# An antibody interface on NAD kinase

## The starting design

The starting design is an antibody Fv that sits across a strand, a helix end and the neighbouring loops of NAD kinase (nadK) from Syntrophomonas wolfei subsp. wolfei. Nothing here has been made or assayed; all structures and outcomes are computed.

Target sequence: MKIILVNNRFKENTEKKAQEIAGQLSALNVEVIIDNGLDEPYAGTVDFIMVLGGDGTMLRAARRYGQRAIPVLGVNMGTVGFLSNIEINELAEYLPLILREEYSLEARMMLEVAVFQQQSLLTRVFCLNELLLRSNSPRMLSFALEISGQKLEPYRGDGLIVSTTTGSTAYSLSAGGPIADPQLDAFIVTPVASHIINKRPLVVSPEREISLHLLEEREAIIGIDGQIKMDFGAENRVLIKRAPHPLLMVNLKAKPFFTSIDRSLQRQ

Starting design: VH: QVQLVQSGAEVKKPGSSVKVSCKASGGTFSSYAISWVRQAPGQGLEWMGVIIPILGTADYNQRFKGRVTITADESTSTAYMELSSLRSEDTAVYYCARGHTWKTSHGYFDYWGQGTLVTVSS VL: DIVMTQTPLSLSVTPGQPASISCRSSQSLLHSIGFNYLHWYLQKPGQSPQLLIYLGSNRASGVPDRFSGSGSGTDFTLKISRVEAEDVGVYYCMQALQTPLTFGQGTKLEIK

The two are predicted to dock like this:
């Protein structure tokens, strides 16, 4: 059995804890690969991914490994979030179940984001929460949104968020989008500081394709999960689709989404 | 409590196909492997293949090469097994069984359907 | 394919006496993490199979403690310490180390 441990190298307690857990697993003949974010993602076959940290560490694991159909377990290291399943002090209790593969899986939709310059593909990335298009200057953006080839009236404002249902509690929520059940597959399209009165958040079928491009020359940024930033200009276009594979989240301990909403949001 | 309920008995002619359903209730459907196992009259158990609904992936016993198709419908919590180009030796009771895990291997079958008799005769 | 061989293929047992069923695999079922992917099922007359023992030695829920599984690697044994009338049926071992999953031929247990 081979397991990836994902941690954040810049948090000292997670690095020490990752080494301790790796030692315990190795004593049980489990091969362990540590991913602290500095190296390229491990490319070999693995059976399981354990994420040590908060939602941000889970987002990085999802971008690196989410398309590979590998179970991913979130282990909370102190800050309550939406993406952890068990606490670090419970790991010893649940480890026998992990090794016996006695757990269920929950699918979480991901976005596939393709950025073009003119007609050339510049990059393709996957994300769990959202794509953000925003202004990188004091001036508003003027931009076009197309949904499966259907052109909406132009947008004017600070930007736009295209979110998964999992991302509905992140930037989309702060911009006025709804909280969505993460078991649903959908896009949530939320304007950021729109100057156009009729621009409401949209809930869109996951089978649609979403396209964005600027209508005027402006300095803009594409943000991915709040962690990756790319310059975006009038020569660029972004295409957003449902990713081919969902993130497979491990469920060892029941965490009812609706009863936990207030607690998780209060910590933000 | 998990229950697996299969479609009723069928009589088929050689060269035709049969599609057997297996409806799960009383638990999470999508994250558990569903296997199909057959038993010819007076004979033992033979594993035919498996589907993992959450992944949409299936794996088959090579003995059935291209004759068996296993699918799942998550909205109805139902797995299906279709066997084509039926022969008289395909006369058997067909069972669906739920594994304790999401994987195609390592699983033990903790819940079984009641079985579906398929009779192939001219 | 992993071949599973059961012996005996038939047993006739006086009520209250012990029974033992052997299962041998053509290759080791022991995983490097210490689990044997070998399971036992009982098919009572006219019924679907039911799980008895999983991972070589663990009793399934509701299975009486007179049933026990033992062995490792290639050789496994199911024991019934005291056979009762309700134990009549066909016993199967199954390997789950790799696909295709394969069963032994079955062992028919009858009351004498």
């Amino acid at each position: 059995m081979k397991i990836i441990l994902v941690n954040n190298r810049f948090k000292e307690n997670t690095e020490k804890k990752a080494q301790e857990i790796a030692g315990q697993l190795s004593a049980l003949n489990v091969e362990v690969i540590i991913d602290n974010g500095l190296d390229e993602p491990y490319a070999g076959t693995v059976d399981f991914i354990m994420v040590l940290g908060g939602d941000g560490t889970m987002l990085r694991a999802a971008r690196r490994y989410g398309q590979r159909a590998i179970p991913v377990l979130g282990v909370n290291m102190g800050t309550v979030g939406f993406l952890s399943n068990i606490e670090i002090n419970e790991l010893a209790e649940y480890l026998p179940l992990i090794l016996r593969e006695e757990y269920s899986l929950e699918a979480r939709m991901m976005l596939e984001v393709a950025v073009f310059q003119q007609q050339s593909l510049l990059t393709r990335v996957f994300c769990l929460n959202e794509l953000l298009l925003r202004s990188n200057s004091p001036r508003m953006l003027s931009f076009a949104l197309e949904i499966s080839g259907q052109k909406l009236e132009p947008y004017r404002g600070d930007g736009l968020i295209v979110s998964t249902t999992t991302g509905s509690t992140a930037y989309s929520l702060s911009a006025g989008g709804p909280i969505a059940d993460p078991q649903l597959d959908a896009f949530i399209v939320t304007p950021v500081a729109s100057h156009i009165i009729n621009k409401r958040p949209l809930v869109v079928s996951p089978e649609r394709e979403i396209s964005l491009h600027l209508l005027e020359e402006r300095e803009a940024i594409i943000g991915i999960d709040g962690q990756i930033k790319m310059d975006f200009g009038a020569e660029n276009r972004v295409l957003i689709k449902r990713a081919p594979h969902p993130l497979l989240m491990v469920n060892l301990k029941a965490k009812p989404f609706f009863t936990s909403i207030d607690r998780s949001l209060q910590r933000q | 409590q998990v229950q697996l309920v299969q479609s009723g008995a069928e009589v088929k002619k050689p060269g035709s196909s049969v599609k057997v359903s297996c409806k799960a209730s009383g638990g999470t459907f999508s994250s558990y492997a569903i296997s199909w196992v057959r038993q010819a009259p007076g004979q033992g158990l033979e594993w035919m293949g498996v589907i993992i609904p959450i992944l949409g992936t299936a794996d088959y016993n090579q003995r059935f090469k291209g004759r068996v198709t296993i699918t799942a419908d998550e909205s109805t919590s139902t797995a299906y097994m279709e066997l084509s180009s039926l022969r008289s030796e395909d006369t058997a009771v067909y069972y669906c069984a739920r594994g304790h895990t999401w994987k195609t291997s390592h699983g033990y079958f903790d819940y079984w359907g009641q079985g579906t008799l398929v009779t192939v005769s001219s | 394919d992993i071949v599973m061989t059961q012996t005996p293929l038939s047993l006739s047992v006086t009520p209250g006496q012990p029974a033992s069923i052997s299962c041998r695999s053509s290759q080791s079922l022991l995983h490097s993490i210490g689990f044997n992917y070998l399971h036992w099922y009982l098919q009572k007359p006219g019924q679907s199979p039911q799980l008895l023992i999983y991972l070589g030695s663990n009793r399934a829920s509701g299975v009486p403690d007179r049933f026990s599984g033992s062995g490792s690697g290639t050789d496994f044994t199911l024991k019934i310490s005291r056979v009762e009338a309700e134990d009549v049926g066909v016993y199967y071992c199954m390997q789950a180390l790799q696909t295709p999953l394969t069963f032994g031929q079955g062992t028919k247990l009858e009351i004498k």

Numbering is sequential along each chain. Antibody residues are marked heavy or light, and unmarked residues belong to the target.

CDR-H3 lies along the target's acidic loop: heavy H100 meets E102, heavy K103 and heavy H106 engage E101, and heavy W102 rests against P71, Y103 and L105. The other heavy loops cover the S104–A107 strand and L248. The light chain reaches M1, N29 and the helical residues L99 and R100.

## CDR-H3 and positions behind the interface

Step 1 makes heavy H100Y + heavy H106N. The first histidine hydrogen-bonds to the R100 backbone and lies against E102, while the second hydrogen-bonds to E101. With these edits, the antibody's predicted hold on the target loosens greatly. No reliable pose emerges, suggesting that at least one histidine helps anchor the loop.

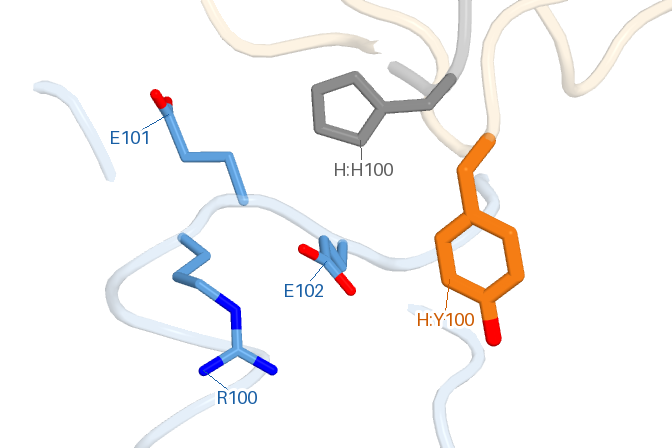
Heavy H100Y beside R100, E101 and E102, with the old side chain gray, the new one orange and target residues blue. Throughout, dashed lines are the polar contacts of just the one model drawn; some don't hold up in repeat predictions, and the text doesn't count them.

Step 2, heavy S35H + light H39Y, changes two CDR1 residues that have no lasting target contact. The computed verdict on binding is much worse. The antibody cannot be placed with confidence, perhaps because the added bulk disturbs the support beneath its loops.

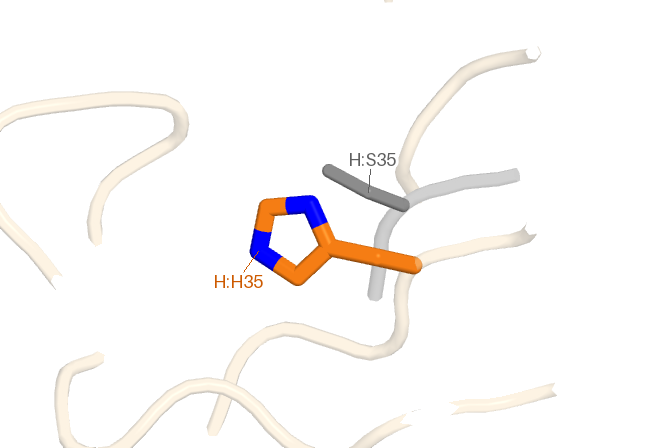
Heavy S35H, with no target residue near enough to draw.

Step 3 makes heavy S35H + heavy T57Y, again at positions without steady contact. The pair is predicted to favor binding slightly and is carried forward. Neither new side chain engages the target, so contacts do not explain the gain. Since heavy H35 is tolerated here, the preceding loss probably involves light H39Y.

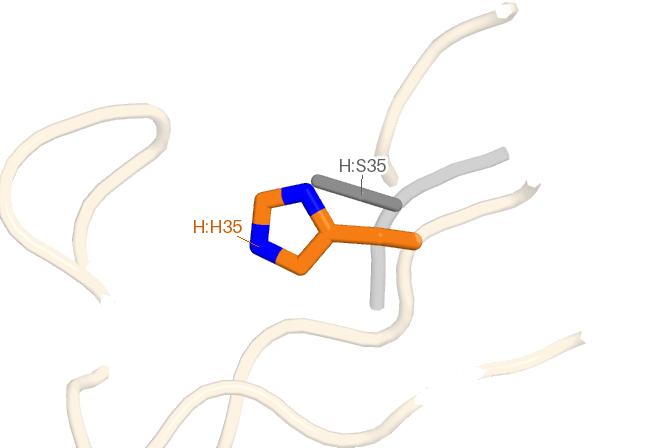
Heavy S35H, with the target too distant to be shown.

## The target strand and the adjoining helix

Step 4 makes heavy I54V + heavy H100K. The CDR-H2 isoleucine touches L105, E106, A107 and L248, and the histidine holds the R100 backbone and E102. The pair is predicted to be strongly affinity-reducing and is dropped. Valine reaches only L105 and A107, lysine merely grazes E101 and E102, and heavy S31 leaves the strand. Reduced packing and the lost backbone bond plausibly outweigh hydrogen bonds gained by heavy T101 and heavy W102.

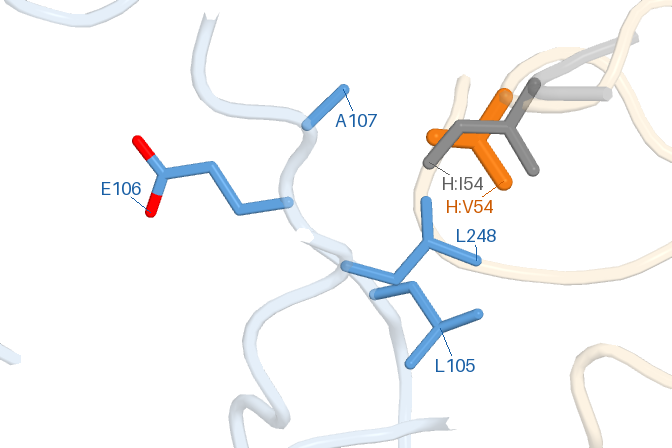
Heavy I54V beside L105, E106, A107 and L248.

Step 5, heavy S31H + heavy Y57T, replaces a CDR-H1 serine lying against S104 and L105 and a tyrosine without steady contact. If these edits go ahead, the best design so far is expected to remain the better binder, so it stays. The histidine adds hydrogen bonds to S104 and the L105 backbone, while heavy Y32 loses S104. The larger residue may gain its bonds at the expense of the surrounding fit.

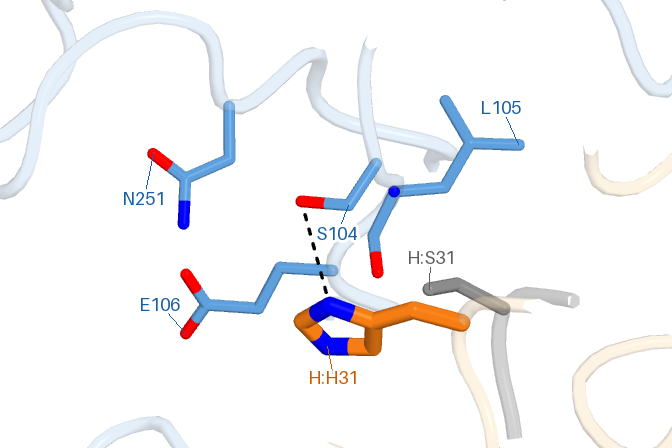
Heavy S31H beside S104, L105, E106 and N251.

Step 6, heavy S31L + light F35Y, changes the same serine and a CDR-L1 phenylalanine resting on L99 and R100. This variant is predicted to be a far weaker binder than the best design so far. It has no dependable pose; leucine may crowd the strand, although this step cannot separate the edits.

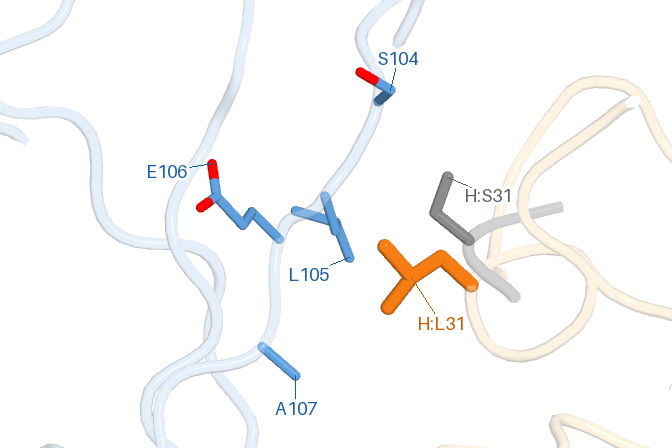
Heavy S31L beside the target strand from S104 to A107.

Step 7, heavy Y57T + light F35Y, alters the noncontacting CDR-H2 tyrosine and the ring on L99 and R100. With this pair, the modelled hold is essentially unchanged, and neither edit is kept. Light Y35 preserves both helix contacts, and light H31 settles against M1. This tolerance points to heavy S31L as the likelier problem in step 6.

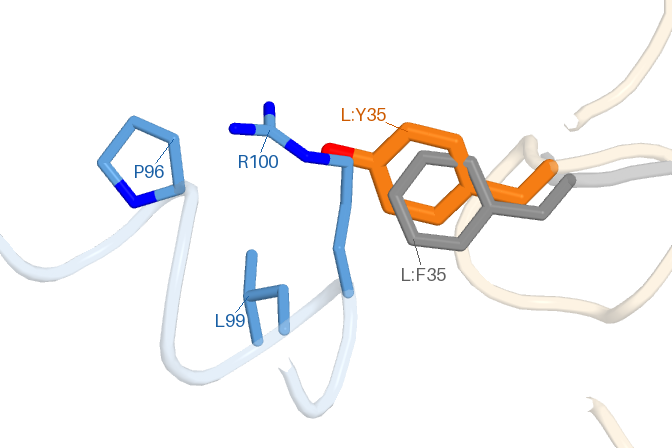
Light F35Y beside P96, L99 and R100.

## The acidic loop

Step 8, heavy Y57T + heavy Y108W, pairs the same CDR-H2 reversion with replacement of a CDR-H3 tyrosine that now hydrogen-bonds to E102. The computed binding verdict is slightly improved, and both edits are kept. Tryptophan lies against E102, so its broad ring may compensate for the lost bond, though its contribution is not isolated.

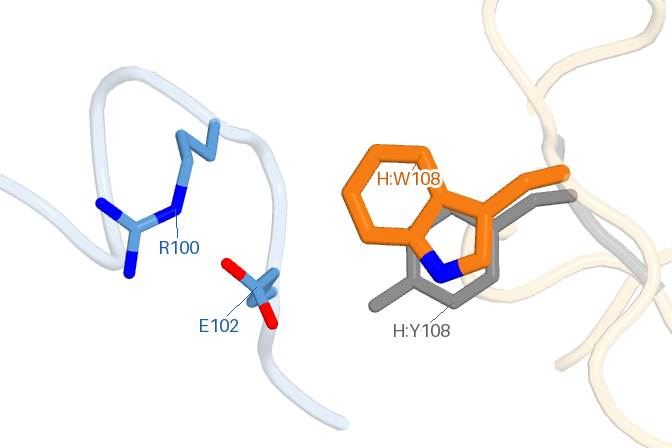
Heavy Y108W beside R100 and E102.

Step 9, heavy H106Q + heavy W108Y, changes the histidine bonded to E101 and the tryptophan against E102. Together they are predicted to disfavor binding strongly, and they are discarded. No trustworthy pose results. Because earlier designs accommodate heavy Y108, suspicion falls on heavy H106Q: as in step 1, an amide may fail to reproduce the histidine ring's shape and bonding geometry.

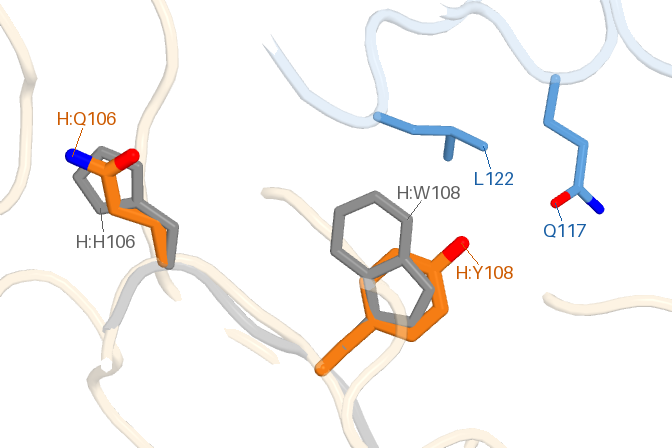
Heavy W108Y + heavy H106Q with Q117 and L122, the old binder superimposed on the new pose.

## The light chain between M1 and R100

Step 10 makes heavy W108Y + light H31R + light F35L. Beforehand, the tryptophan touches E102, the histidine brushes M1, and the phenylalanine covers L99 and R100. The set is predicted to be affinity-enhancing and is carried forward. Heavy Y108 regains its bond to E102, light R31 lightly touches M1 and D47, and light L35 retains only R100. Positive charge near acidic D47 may help, as may a smaller side chain against the helix.

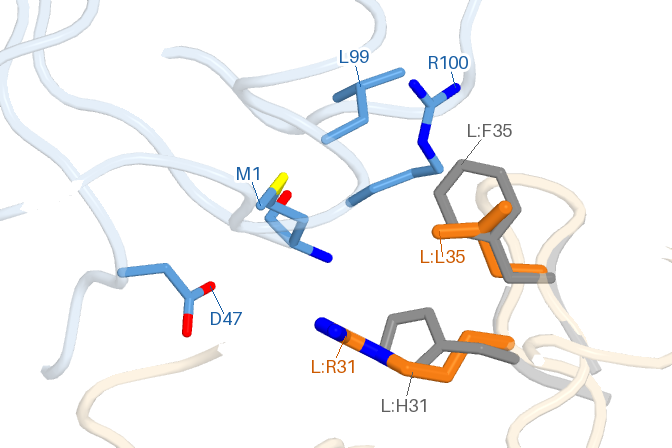
Light F35L + light H31R beside M1, D47, L99 and R100.

Step 11 makes heavy S31W + heavy K103R + light S32T + light L55K. Heavy S31 touches L105, heavy K103 forms salt bridges with D47 and E101, light S32 bonds through its backbone to N29, and light L55 rests on R100. If the set goes ahead, the best design so far is expected to be much the better binder, so it stays. The variant's placement is uncertain. Tryptophan could crowd the strand, and lysine at light position 55 could repel R100.

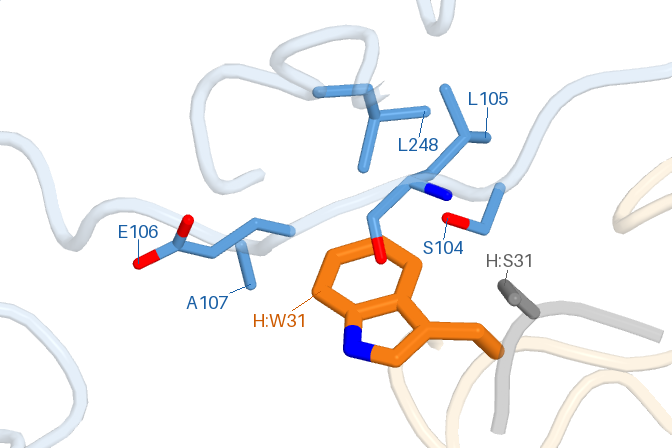
Heavy S31W beside S104, L105, E106, A107 and L248.

Step 12 makes light R31H + light L35F + light N36T in CDR-L1. The arginine skims M1 and D47, the leucine meets R100, and the asparagine has no steady partner. This variant is modelled as a far weaker binder than the best design so far. Histidine lies against M1 but misses D47, phenylalanine recovers L99, and threonine stays clear. These contacts hardly explain so large a loss.

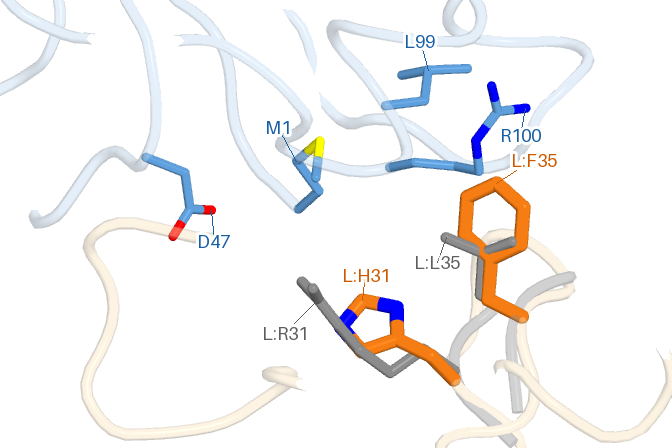
Light L35F + light R31H beside M1, D47, L99 and R100.

Step 13, heavy G56D + light R31H + light L35F, joins the same reversions to an edit at a noncontacting CDR-H2 glycine. With these edits, the predicted hold loosens sharply. Aspartate finds no target partner, phenylalanine regains L99, and both light H31 and heavy K103 lack contact with D47. Losing that attraction, or glycine's flexibility, may be responsible.

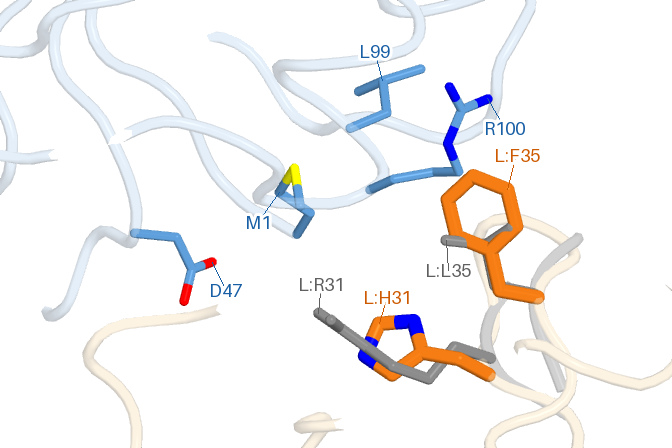
Light L35F + light R31H, drawn with M1, D47, L99 and R100.

Step 14, light R31H + light L35F + light N58E, combines the reversions with an edit at a CDR-L2 asparagine that has no steady contact. The computed binding verdict is worse, and the step 10 design remains the best so far. Glutamate makes no lasting contact, while L99 is again gained and D47 lost. The recurring losses suggest that light R31, light L35 or both are useful, although a third edit always accompanies their removal.

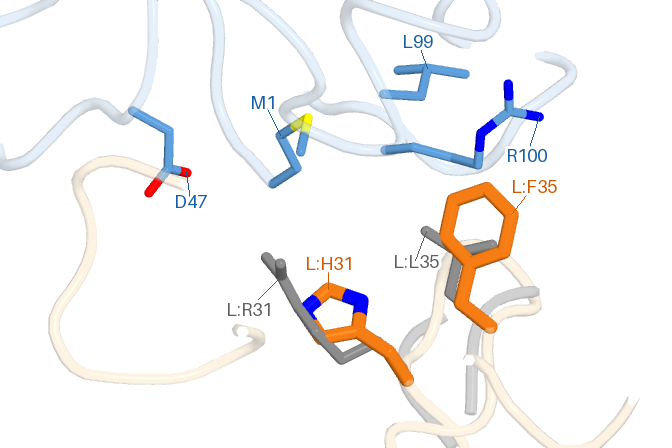
Light L35F + light R31H near M1, D47, L99 and R100.

## CDR-H2 and CDR-L2 at the rim

Step 15 makes heavy V50G + heavy T57K + heavy A58T + light S32D + light N58D. Of the old residues, only light S32 has a steady contact, its backbone bond to N29. The set is predicted to favor binding slightly and is kept. Light D32 preserves that bond, light D58 forms a salt bridge with R100, and the edited heavy residues stay clear of the target. Heavy L55 gains A69 and light R31 settles on M1, while heavy K103 loses its D47 bridge and its packing against E101. The new charge pair is a plausible contributor, but no edit is isolated.

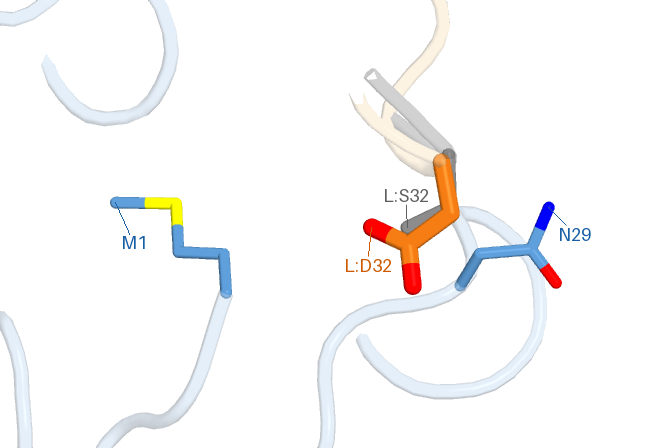
Light S32D beside M1 and N29.

Step 16 makes heavy S30K + heavy G56S + heavy K57R + heavy T58A + light L55F. Among these positions, only light L55 engages the target, at R100. The set is predicted to be slightly affinity-enhancing and is adopted. Light F55 keeps the R100 contact, heavy K30 just reaches A107, and the CDR-H2 edits add no contacts. An aromatic face may suit arginine's flat, charged group, though the heavy edits could share the credit.

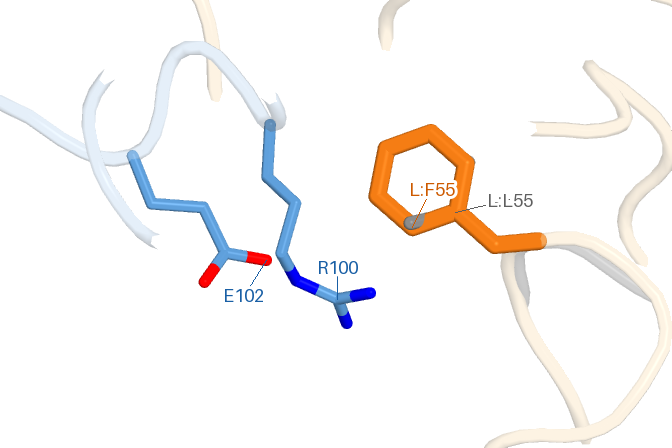
Light L55F beside R100 and E102.

## The interface as a whole

The step 16 design is the best overall, with far better predicted binding than the start and a confidently modelled interface. It carries S30K + S35H + V50G + G56S + T57R in the heavy chain and H31R + S32D + F35L + L55F + N58D in the light chain.

Final design: VH: QVQLVQSGAEVKKPGSSVKVSCKASGGTFKSYAIHWVRQAPGQGLEWMGGIIPILSRADYNQRFKGRVTITADESTSTAYMELSSLRSEDTAVYYCARGHTWKTSHGYFDYWGQGTLVTVSS VL: DIVMTQTPLSLSVTPGQPASISCRSSQSLLRDIGLNYLHWYLQKPGQSPQLLIYFGSDRASGVPDRFSGSGSGTDFTLKISRVEAEDVGVYYCMQALQTPLTFGQGTKLEIK

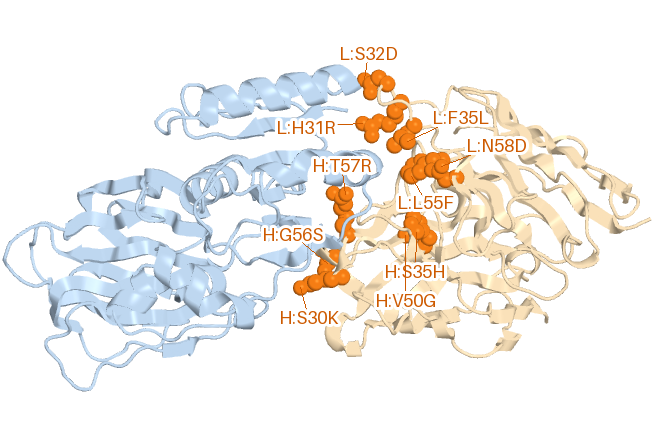
The final complex, with the target pale blue, the antibody pale orange and side chains that differ from the start as orange spheres.

At the acidic loop, the predictions favor polar and basic partners: heavy H100 bonded to the R100 backbone, heavy K103 and heavy H106 at E101, and tyrosine or tryptophan at heavy position 108 against E102. Along the strand, they favor a small serine at heavy position 31, with heavy I54, heavy L55 and heavy W102 providing hydrophobic cover around L105, L248 and P71.

On the light side, the favored design surrounds R100 with aliphatic light L35, aromatic light F55 and acidic light D58. Light R31 forms a salt bridge with D47, light D32 bonds to N29 and the M1 backbone, and light I33 lies against M1.

The predictions argue against replacing the CDR-H3 histidines, enlarging heavy S31, shortening heavy I54, introducing light H39Y, placing lysine at light position 55, or reverting light R31 and light L35 together. Each caution is inferred from combined edits. Overall, they favor complementary charge and well-fitted side chains over simply adding contacts.